Reading an antibody interface on a DUF6388 family protein

The binder covers a mostly helical surface of a DUF6388 family protein from an unclassified Pseudomonas. The patch mixes charged and hydrophobic side chains, takes in short connecting loops, and reaches the end of the target chain. All structures and outcomes here are computed predictions, with no experimental check.

Target sequence: MDIESRYNAASAKYFAQNPALTQEIEAAIAASLAEIQAVGSTVEQERELRQMEAFATEAIDRGLEIHELVIRLLADSPEQAQAWQLEHHRQVAGSLGMDWEQYKAMNLIG

Starting antibody Fv: VH: QVQLQQWGAGLLKPSETLSLTCGVYGESISKSYWSWVRQPPGKRLEWIGEIGHNLPAWYHPSLKSRVTISLDMSKNQFSLNLTSVTAADTAVYFCARVPNSRKEYDAPWGQGTLVTVSS VL: DIQMTQSPSFVSASVGDRVTITCRASQGNILYTAWYQQKPGKAPKLVIYAGSNLASGVPSRFSGSGSGTEFTLTISSLQPEDFATYYCQHNKFRISFGQGTKLEIK

Predicted structure:
């Protein structure tokens, strides 16, 4: 399962565990339909944005980065969590165009 | 300021179940991760496992078959159960809040409970 | 499994000395390092988290560094309250601790 698929699965699991929050988001969307249409957005785009904000807020409230909350929701073992954390770092280094050894030295990892 | 207080029976016979409880004061148990760590006499710290509210518990592989960590949201407490104890389980057991990566909270630990398994 | 070995296992030093404690991993993929101070009969106290960050209330004479398989804790000028046993921790997931370094007054 790639990083994007893990984010989507973790988000779905989080909102399944929090139906009151899902209802709150739907109510806020319903109350804002005119504003959504006026800015050229869709209900689906607004839902996605509100879900992303809520998930990020949950990560912050727990003192986690977003990828760490994904790992906490989905990993079956500490070993899998460790492997997914390594994969995250490699992806970040790649997106920054950094040599892996330089990335590790800068971030105080091995 | 978050404080942890722990309690439970400290003297066990082989094959009994170790049961310890940690009370959390000054923070809701729902917003952090909570761990148990043990230290056999004169030896290094050994991580046992950790849990978060509505998140899976994770355990050290060598203990996974015998250990359960649980949250009690109504009492703001978490607990450790370790079944089928032997003399090798003799240690000081600590509860702790897992340090977070975003906020500079202190990382409070419980006062420790010496658990002795008689031979 | 990754083994964490601390060196030295024992340090005898005087107040005012600079002390460096090293934690070496048996293999790579060390994605987090922390350091703990423990006094006899007490719970461990977090000193350094995420490689180099001071925990709450920890004085600036403590510092952490390192990468690859070697990580260090440095105390730039020992104070009487710094005599304790120090443990390194590697990783947040699949946590392991070093065997400890006992720092005693000379």
């Amino acid at each position: 399962m790639d990083i994007e698929s893990r984010y989507n699965a973790a988000s779905a699991k989080y909102f399944a565990q929090n139906p009151a929050l899902t209802q709150e988001i739907e109510a806020a969307i319903a109350a804002s339909l005119a504003e959504i249409q006026a800015v050229g957005s869709t209900v689906e785009q607004e839902r996605e944005l509100r879900q992303m904000e809520a998930f990020a807020t949950e990560a912050i409230d727990r003192g986690l980065e977003i990828h760490e909350l994904v790992i906490r929701l989905l990993a079956d073992s500490p070993e899998q969590a460790q492997a997914w954390q390594l994969e995250h770092h490699r992806q970040v280094a790649g997106s920054l165009g950094m040599d892996w050894e330089q990335y590790k030295a800068m971030n105080l990892i091995g | 300021q978050v404080q942890l207080q722990q309690w439970g029976a400290g003297l066990l016979k082989p094959s009994e179940t170790l049961s310890l409880t940690c009370g959390v004061y000054g923070e809701s148990i729902s917003k952090s991760y909570w761990s148990w760590v043990r230290q056999p006499p004169g030896k290094r710290l050994e991580w046992i496992g950790e849990i978060g509210h509505n998140l899976p518990a994770w355990y050290h592989p060598s203990l996974k078959s015998r250990v359960t960590i649980s949250l009690d949201m109504s009492k703001n407490q978490f607990s450790l159960n370790l079944t089928s104890v032997t003399a090798a389980d003799t240690a000081v057991y600590f509860c702790a809040r897992v340090p977070n990566s975003r906020k500079e909270y202190d990382a409070p630990w419980g006062q420790g409970t010496l658990v002795t398994v008689s031979s | 499994d990754i083994q964490m070995t601390q060196s030295p296992s024992f340090v005898s030093a005087s107040v005012g000395d600079r002390v460096t404690i090293t934690c070496r991993a048996s293999q790579g993929n060390i994605l987090y390092t922390a350091w703990y101070q423990q006094k006899p009969g007490k719970a461990p106290k977090l000193v350094i988290y995420a490689g180099s960050n001071l925990a709450s209330g920890v004085p600036s004479r403590f510092s952490g560094s390192g990468s690859g398989t070697e990580f260090t804790l440095t105390i730039s000028s020992l104070q009487p309250e710094d005599f304790a046993t120090y443990y390194c921790q590697h990783n947040k997931f699949r946590i392991s601790f070093g065997q400890g370094t006992k720092l005693e007054i000379k």

Numbering runs sequentially along each chain. Binder residues are marked heavy or light, and unmarked residues belong to the target. At the outset, the heavy chain sits mainly over E58 to P78, while the light chain extends from E68 to H89's helix and the terminal G110. Each mutant is made from the running best and compared with it.

What does heavy N54G, in CDR-H2, do to the starting design?

Result: The mutant ranks far worse and is dropped. Heavy N54 makes a backbone hydrogen bond with Q17, and with glycine no reliable binding pose emerges. Glycine can form backbone bonds too, so the cause may be added flexibility in the loop.

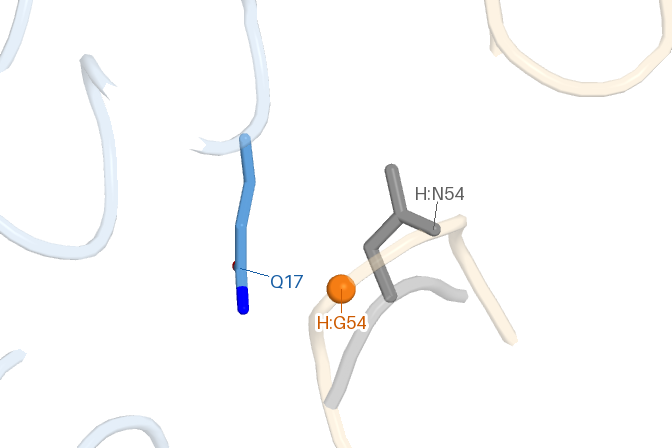
Heavy N54G beside Q17, with the old side chain gray, the new one orange and target residues blue. The close-ups each come from a single predicted structure, whose polar contacts are dashed; some don't hold up in repeat predictions, and the text doesn't count them.

How does light F93Y, in CDR-L3, fare?

Result: It also ranks far worse. The phenylalanine rests against I71, R72, A81 and Q85, whereas the tyrosine mutant cannot be placed with confidence. A hydroxyl needs room and a polar partner, which the starting arrangement may not offer.

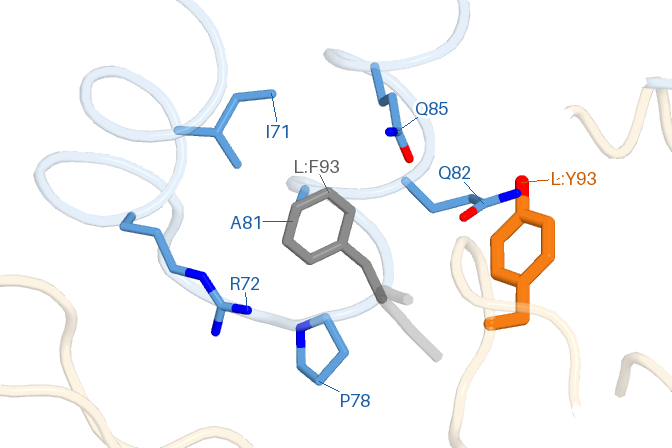
Light F93Y laid onto the earlier pose, near I71, R72, A81 and Q85.

What follows from heavy K31E and R102W with light I30H and K92H?

Result: This set ranks far worse, and its position on the target is uncertain. It removes the salt bridges from heavy K31 to E58, heavy R102 to E65 and light K92 to E68, and replaces light I30, whose backbone bonds to G110. Losing so much positive charge opposite acidic residues is a plausible cause, but no single mutation can be blamed.

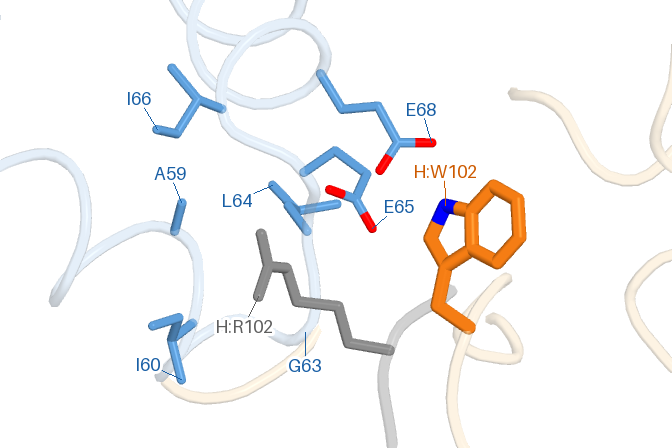
Heavy R102W laid onto the earlier pose, near I60, G63, L64 and E65.

What happens with heavy W58Y, in CDR-H2?

Result: The ranking is far worse, with no dependable pose. The tryptophan lies against R72, A75, P78 and A81 and hydrogen bonds to the A75 backbone. Tyrosine probably cannot supply both the broad ring and a donor in the same place.

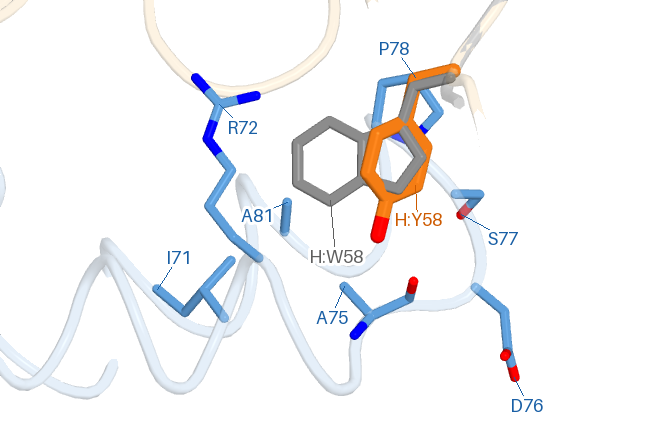
Heavy W58Y laid onto the earlier pose, near R72, A75, P78 and A81.

How do heavy L55F, light N29F and light R94T perform together?

Result: They rank better and become the running best. Heavy F55 keeps the leucine's contacts with R62, R72 and L73 and adds L69. Light F29 gives up hydrogen bonds to Q82 and G110 and lies against L86 and H89. Light T94 touches Q82 in place of the arginine's salt bridge with E79. Several hydrogen bonds elsewhere also go, so added aromatic packing may outweigh the polar losses, though the mutations are not tested separately.

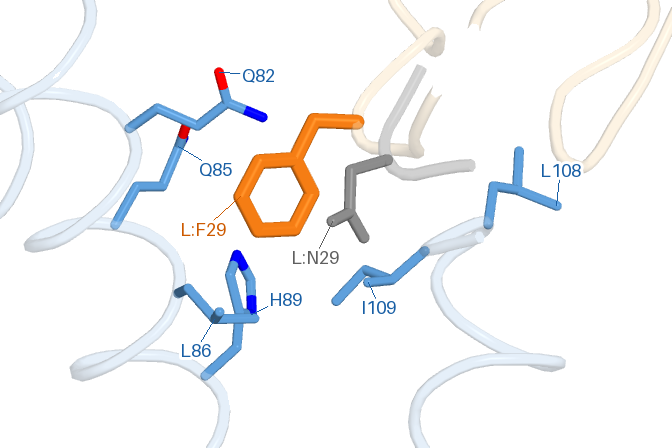
Light N29F near Q82, Q85, L86 and H89, with the old binder laid onto the new pose.

What about heavy N54D with light L31M and F93M?

Result: The mutant ranks far worse and is set aside. Heavy D54 keeps the Q17 contacts, and light M31 gains Q85 and I109. However, light M93 loses the ring's contact with R72, and heavy R102 loses its salt bridge with E65. Either loss could contribute.

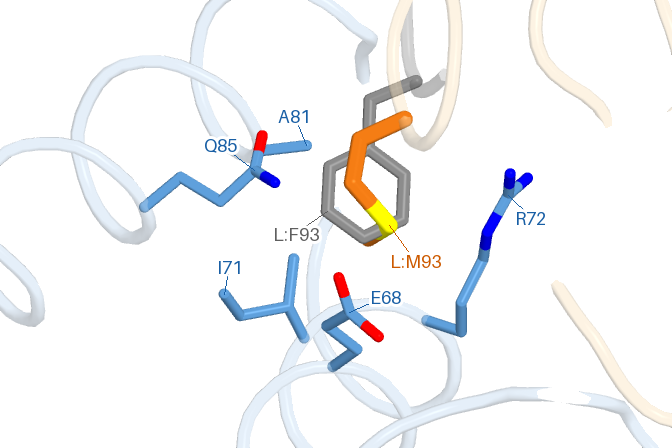
Light F93M among E68, I71, R72, A81 and Q85.

Where does heavy H53N with light G51V, A55Q and F93Y land?

Result: This combination ranks better, and all four mutations carry forward. Heavy N53 retains the backbone hydrogen bond with R62. In CDR-L2, light V51 only grazes L108 and light Q55 makes no lasting contact. Light Y93 leaves E68 and R72, reaches P78 and Q82, and hydrogen bonds to Q85. The same tyrosine ranked far worse in the starting design, so its value seems to depend on the surrounding mutations.

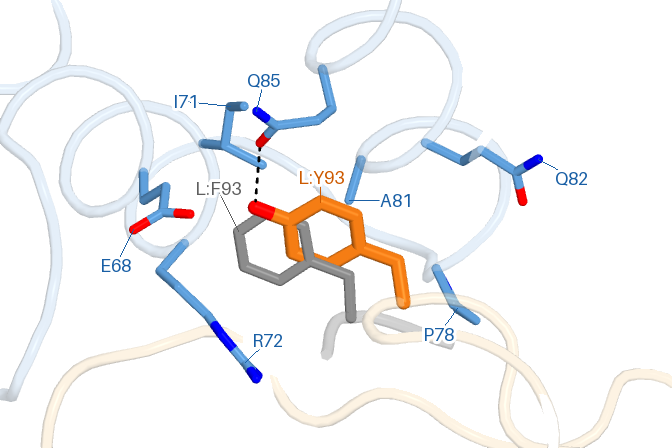
Light F93Y with I71, R72, P78, Q82 and Q85.

What comes of heavy K31R with light I30L, Y93F and T94I?

Result: The rank is about the same, so the running best stays. Heavy R31 loses the E58 salt bridge, light F93 the hydrogen bond to Q85, and light I94 the one to Q82. In exchange, light I94 meets P78 and E79, light L30 bonds to the L108 backbone, and light Q27 bonds to Q82. Gains and losses may cancel.

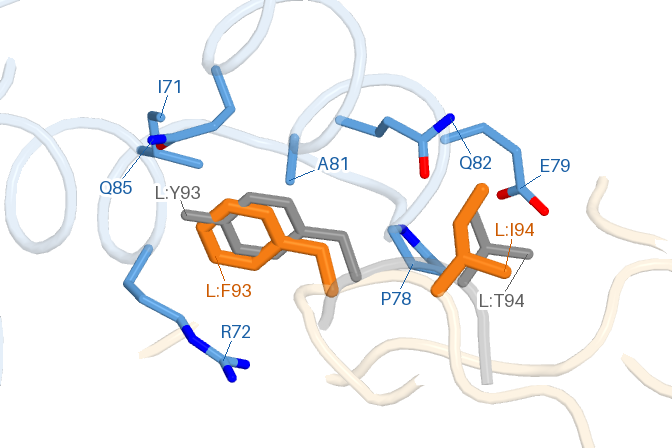
Light Y93F and T94I near I71, P78, E79, Q82 and Q85.

What is the effect of reversing a charge with light K92D?

Result: It ranks about level and is not kept. The lysine's salt bridge with E68 gives way to a hydrogen bond from the aspartate to Q82. That bridge appears dispensable here, perhaps because heavy R102 also pairs with E68 in the running best.

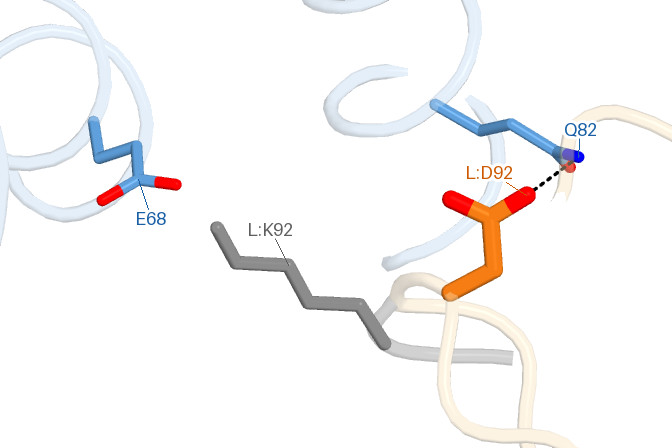
Light K92D with E68 and Q82.

How do heavy S30T and R102N combine with light N91D and Y93F?

Result: Together they rank far worse. Heavy N102, in CDR-H3, bonds to the G63 backbone but lacks the arginine's salt bridges with E65 and E68. Light F93 loses the Q85 hydrogen bond, while heavy T30 and light D91 remain marginal to the interface. Since light Y93F also appeared in a level mutant, the missing arginine is the likelier suspect.

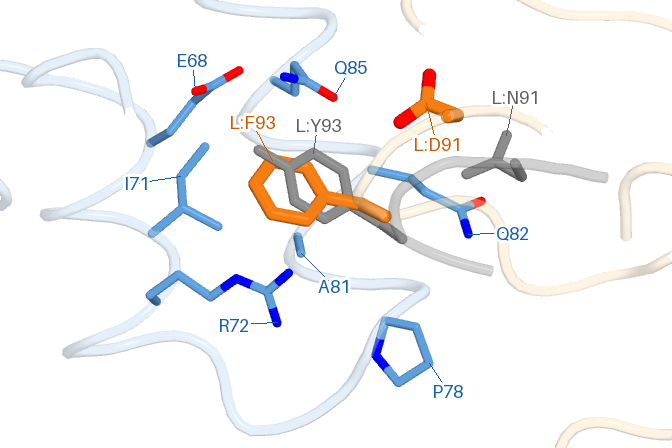
Light Y93F and N91D near E68, I71, R72 and Q85.

What does heavy G52A, in CDR-H2, change?

Result: This single mutation ranks better and joins the running best. Glycine only brushes R62, and alanine brushes R72 as well. Such faint contacts explain little, but the methyl group may steady the loop that carries heavy N54, F55 and W58.

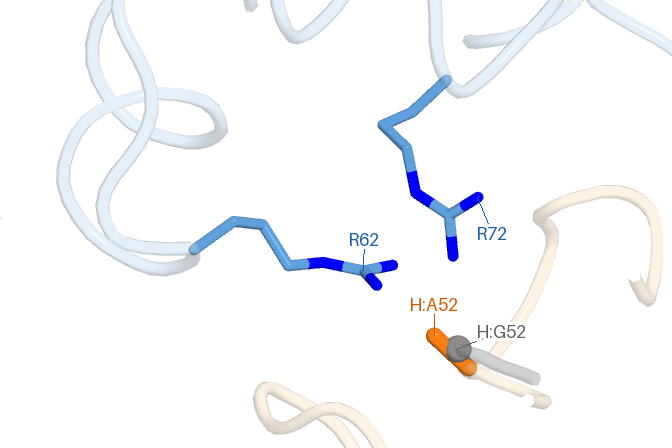
Heavy G52A beside R62 and R72.

How does heavy R102Q do alongside light F29V, L31V and Y32F?

Result: The mutant ranks worse. Neutral heavy Q102 forms neither salt bridge with E65 and E68. Light V29 keeps Q82 and bonds to the G110 backbone but loses Q85, L86, H89 and I109, a gap that light I30 partly fills. The other two positions hardly engage the target before or after. Both the lost charge and the lost ring could matter.

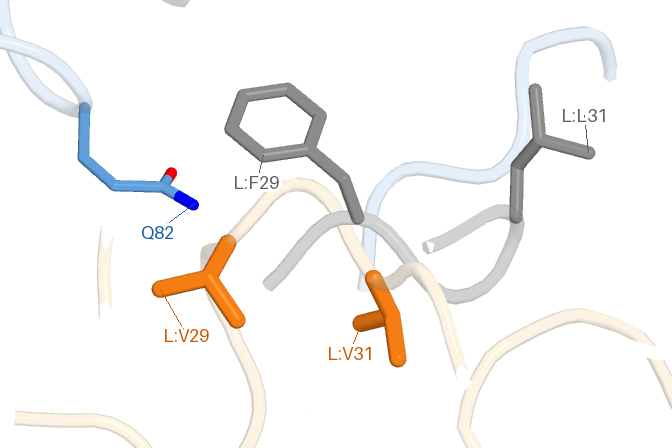
Light F29V and L31V near Q82, with the old binder laid onto the new pose.

What is the outcome of heavy N54D, W58F and N100R?

Result: These rank worse. Heavy D54 adds a salt bridge with R62, and heavy F58 covers the tryptophan's site but cannot hydrogen bond to A75. Heavy R100 drops the asparagine's bond to the R62 backbone. Heavy Y33 loses its bond there too, and heavy R102 parts from E65. The new salt bridge apparently does not repay these losses.

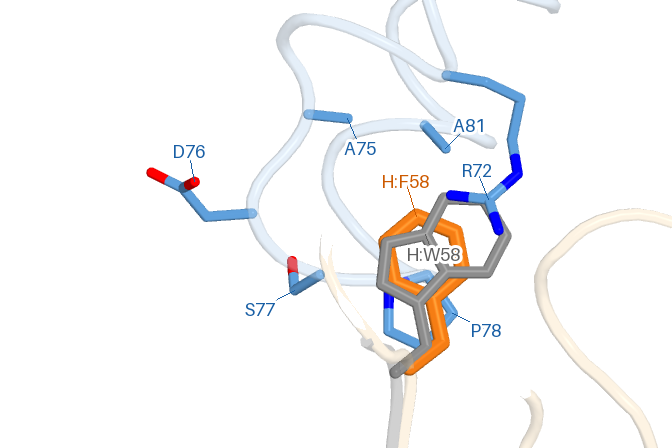
Heavy W58F against R72, A75, S77, P78 and A81.

What do light G28K, L31P and V51I do?

Result: The design ranks worse. Light K28 loses the glycine's backbone hydrogen bond with G110, while light P31 and I51 merely skim L108. Light F29 leaves Q82, and heavy R102 loses G63 and its E65 bridge. Reshaping CDR-L1 may shift the binder as a whole.

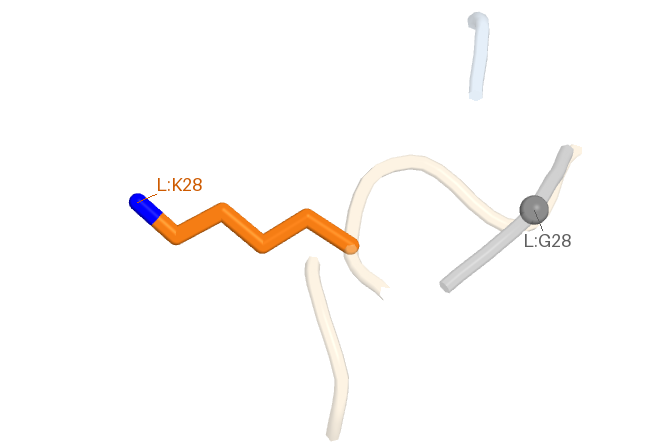
Light G28K, with the old binder laid onto the new pose and no target residue close enough to draw.

How does heavy Y33F, in CDR-H1, compare?

Result: The ranking is essentially unchanged, and the tyrosine stays. Without the hydroxyl, the hydrogen bond to the R62 backbone goes, but the ring remains on R72 and trades R62 for L64. The hydroxyl therefore looks optional.

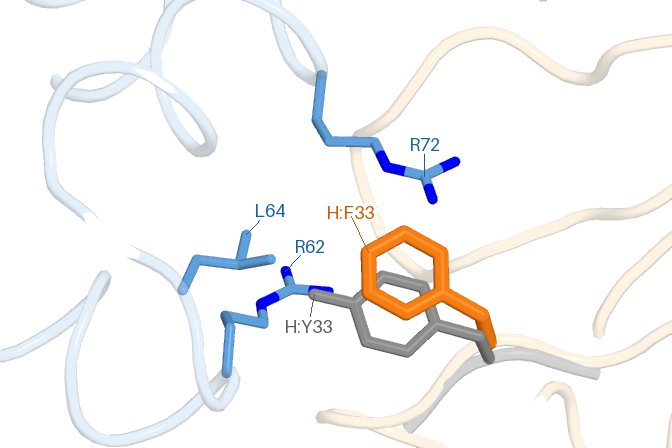
Heavy Y33F with R62, L64 and R72.

What happens with heavy K103Y and Y105R plus light T94I?

Result: This mutant ranks worse. Heavy Y103 still touches G63 but loses the lysine's hydrogen bond to the D61 backbone, and heavy R105 finds no steady partner. Light I94 again swaps a hydrogen bond with Q82 for packing against P78, E79 and Q82. It also featured in a level mutant, which points tentatively to the CDR-H3 changes.

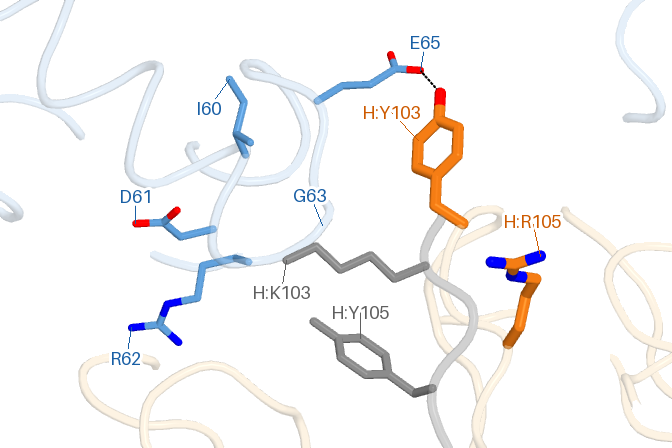
Heavy K103Y and Y105R near D61, R62 and G63.

How does heavy N53S fare with light F29P and Y93L?

Result: It ranks far worse, and no trustworthy pose is found. The original residues provide a backbone bond with R62 and the two rings that cover the target from I71 to H89. Removing both rings probably weakens the light chain's modelled hold, and proline may also distort its loop.

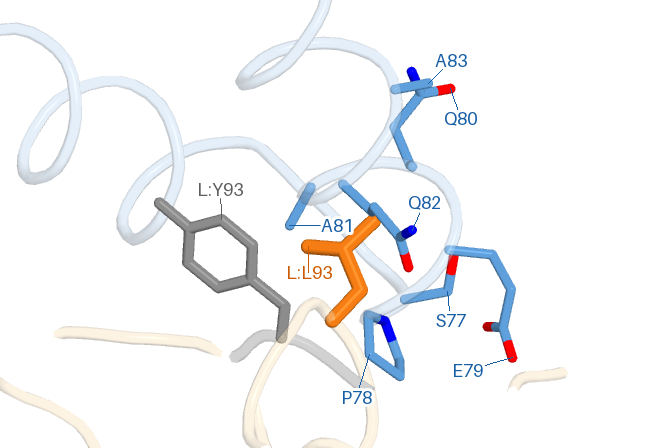
Light Y93L laid onto the earlier pose, near P78, A81 and Q82.

What results from heavy N53S and F55Q with light Y32S?

Result: The combination ranks worse. Heavy S53 loses the bond with R62, and light S32 loses a faint contact with E68. Heavy Q55 only grazes R72, where the phenylalanine nestles among R62, L64, L69, R72 and L73. A polar side chain likely suits this leucine-rich site poorly, though it is not tested alone.

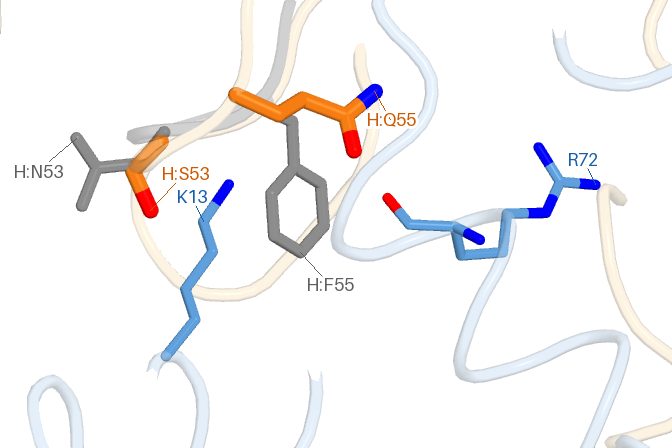
Heavy F55Q and N53S near K13 and R72, with the old binder laid onto the new pose.

The overall best is the design reached with heavy G52A. It carries heavy G52A, H53N and L55F and light N29F, G51V, A55Q, F93Y and R94T. It ranks far better than the start, with a confidently predicted interface.

Final sequence: VH: QVQLQQWGAGLLKPSETLSLTCGVYGESISKSYWSWVRQPPGKRLEWIGEIANNFPAWYHPSLKSRVTISLDMSKNQFSLNLTSVTAADTAVYFCARVPNSRKEYDAPWGQGTLVTVSS VL: DIQMTQSPSFVSASVGDRVTITCRASQGFILYTAWYQQKPGKAPKLVIYAVSNLQSGVPSRFSGSGSGTEFTLTISSLQPEDFATYYCQHNKYTISFGQGTKLEIK

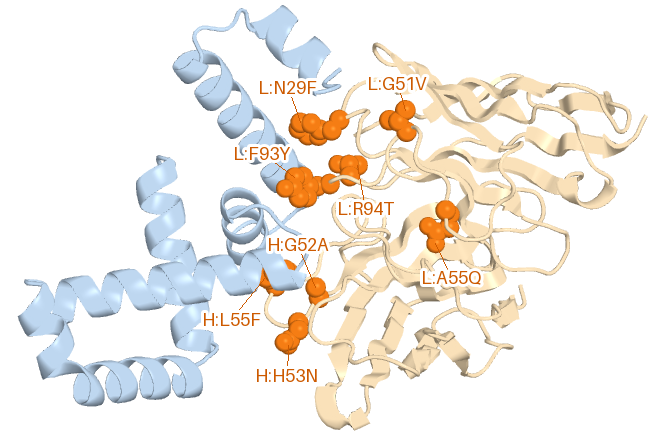
The final complex, with the target pale blue, the binder pale orange and side chains that differ from the start as orange spheres.

For this target, the predictions favor aromatic rings at four sites: heavy F55 among L64, L69 and L73, heavy W58 beside A75 and P78, light F29 over L86 and H89, and light Y93 between I71 and Q85. Phenylalanine can also serve at light 93, depending on its neighbors. Heavy R102 supplies positive charge opposite E65 and E68, and every mutant that loses the E65 bridge ranks worse. Heavy E50 pairs with R72, although it is never varied.

The predictions also favor alanine at heavy 52, asparagine at heavy 54, and hydrogen bonds to the backbone at D61, R62, A75 and G110. The charge at light 92 and the hydroxyl of heavy Y33 appear negotiable. They disfavor glycine at heavy 54, tyrosine at heavy 58 and, on evidence from combined mutations, neutralizing heavy 102, placing proline in CDR-L1, or replacing those four rings with smaller, non-aromatic side chains.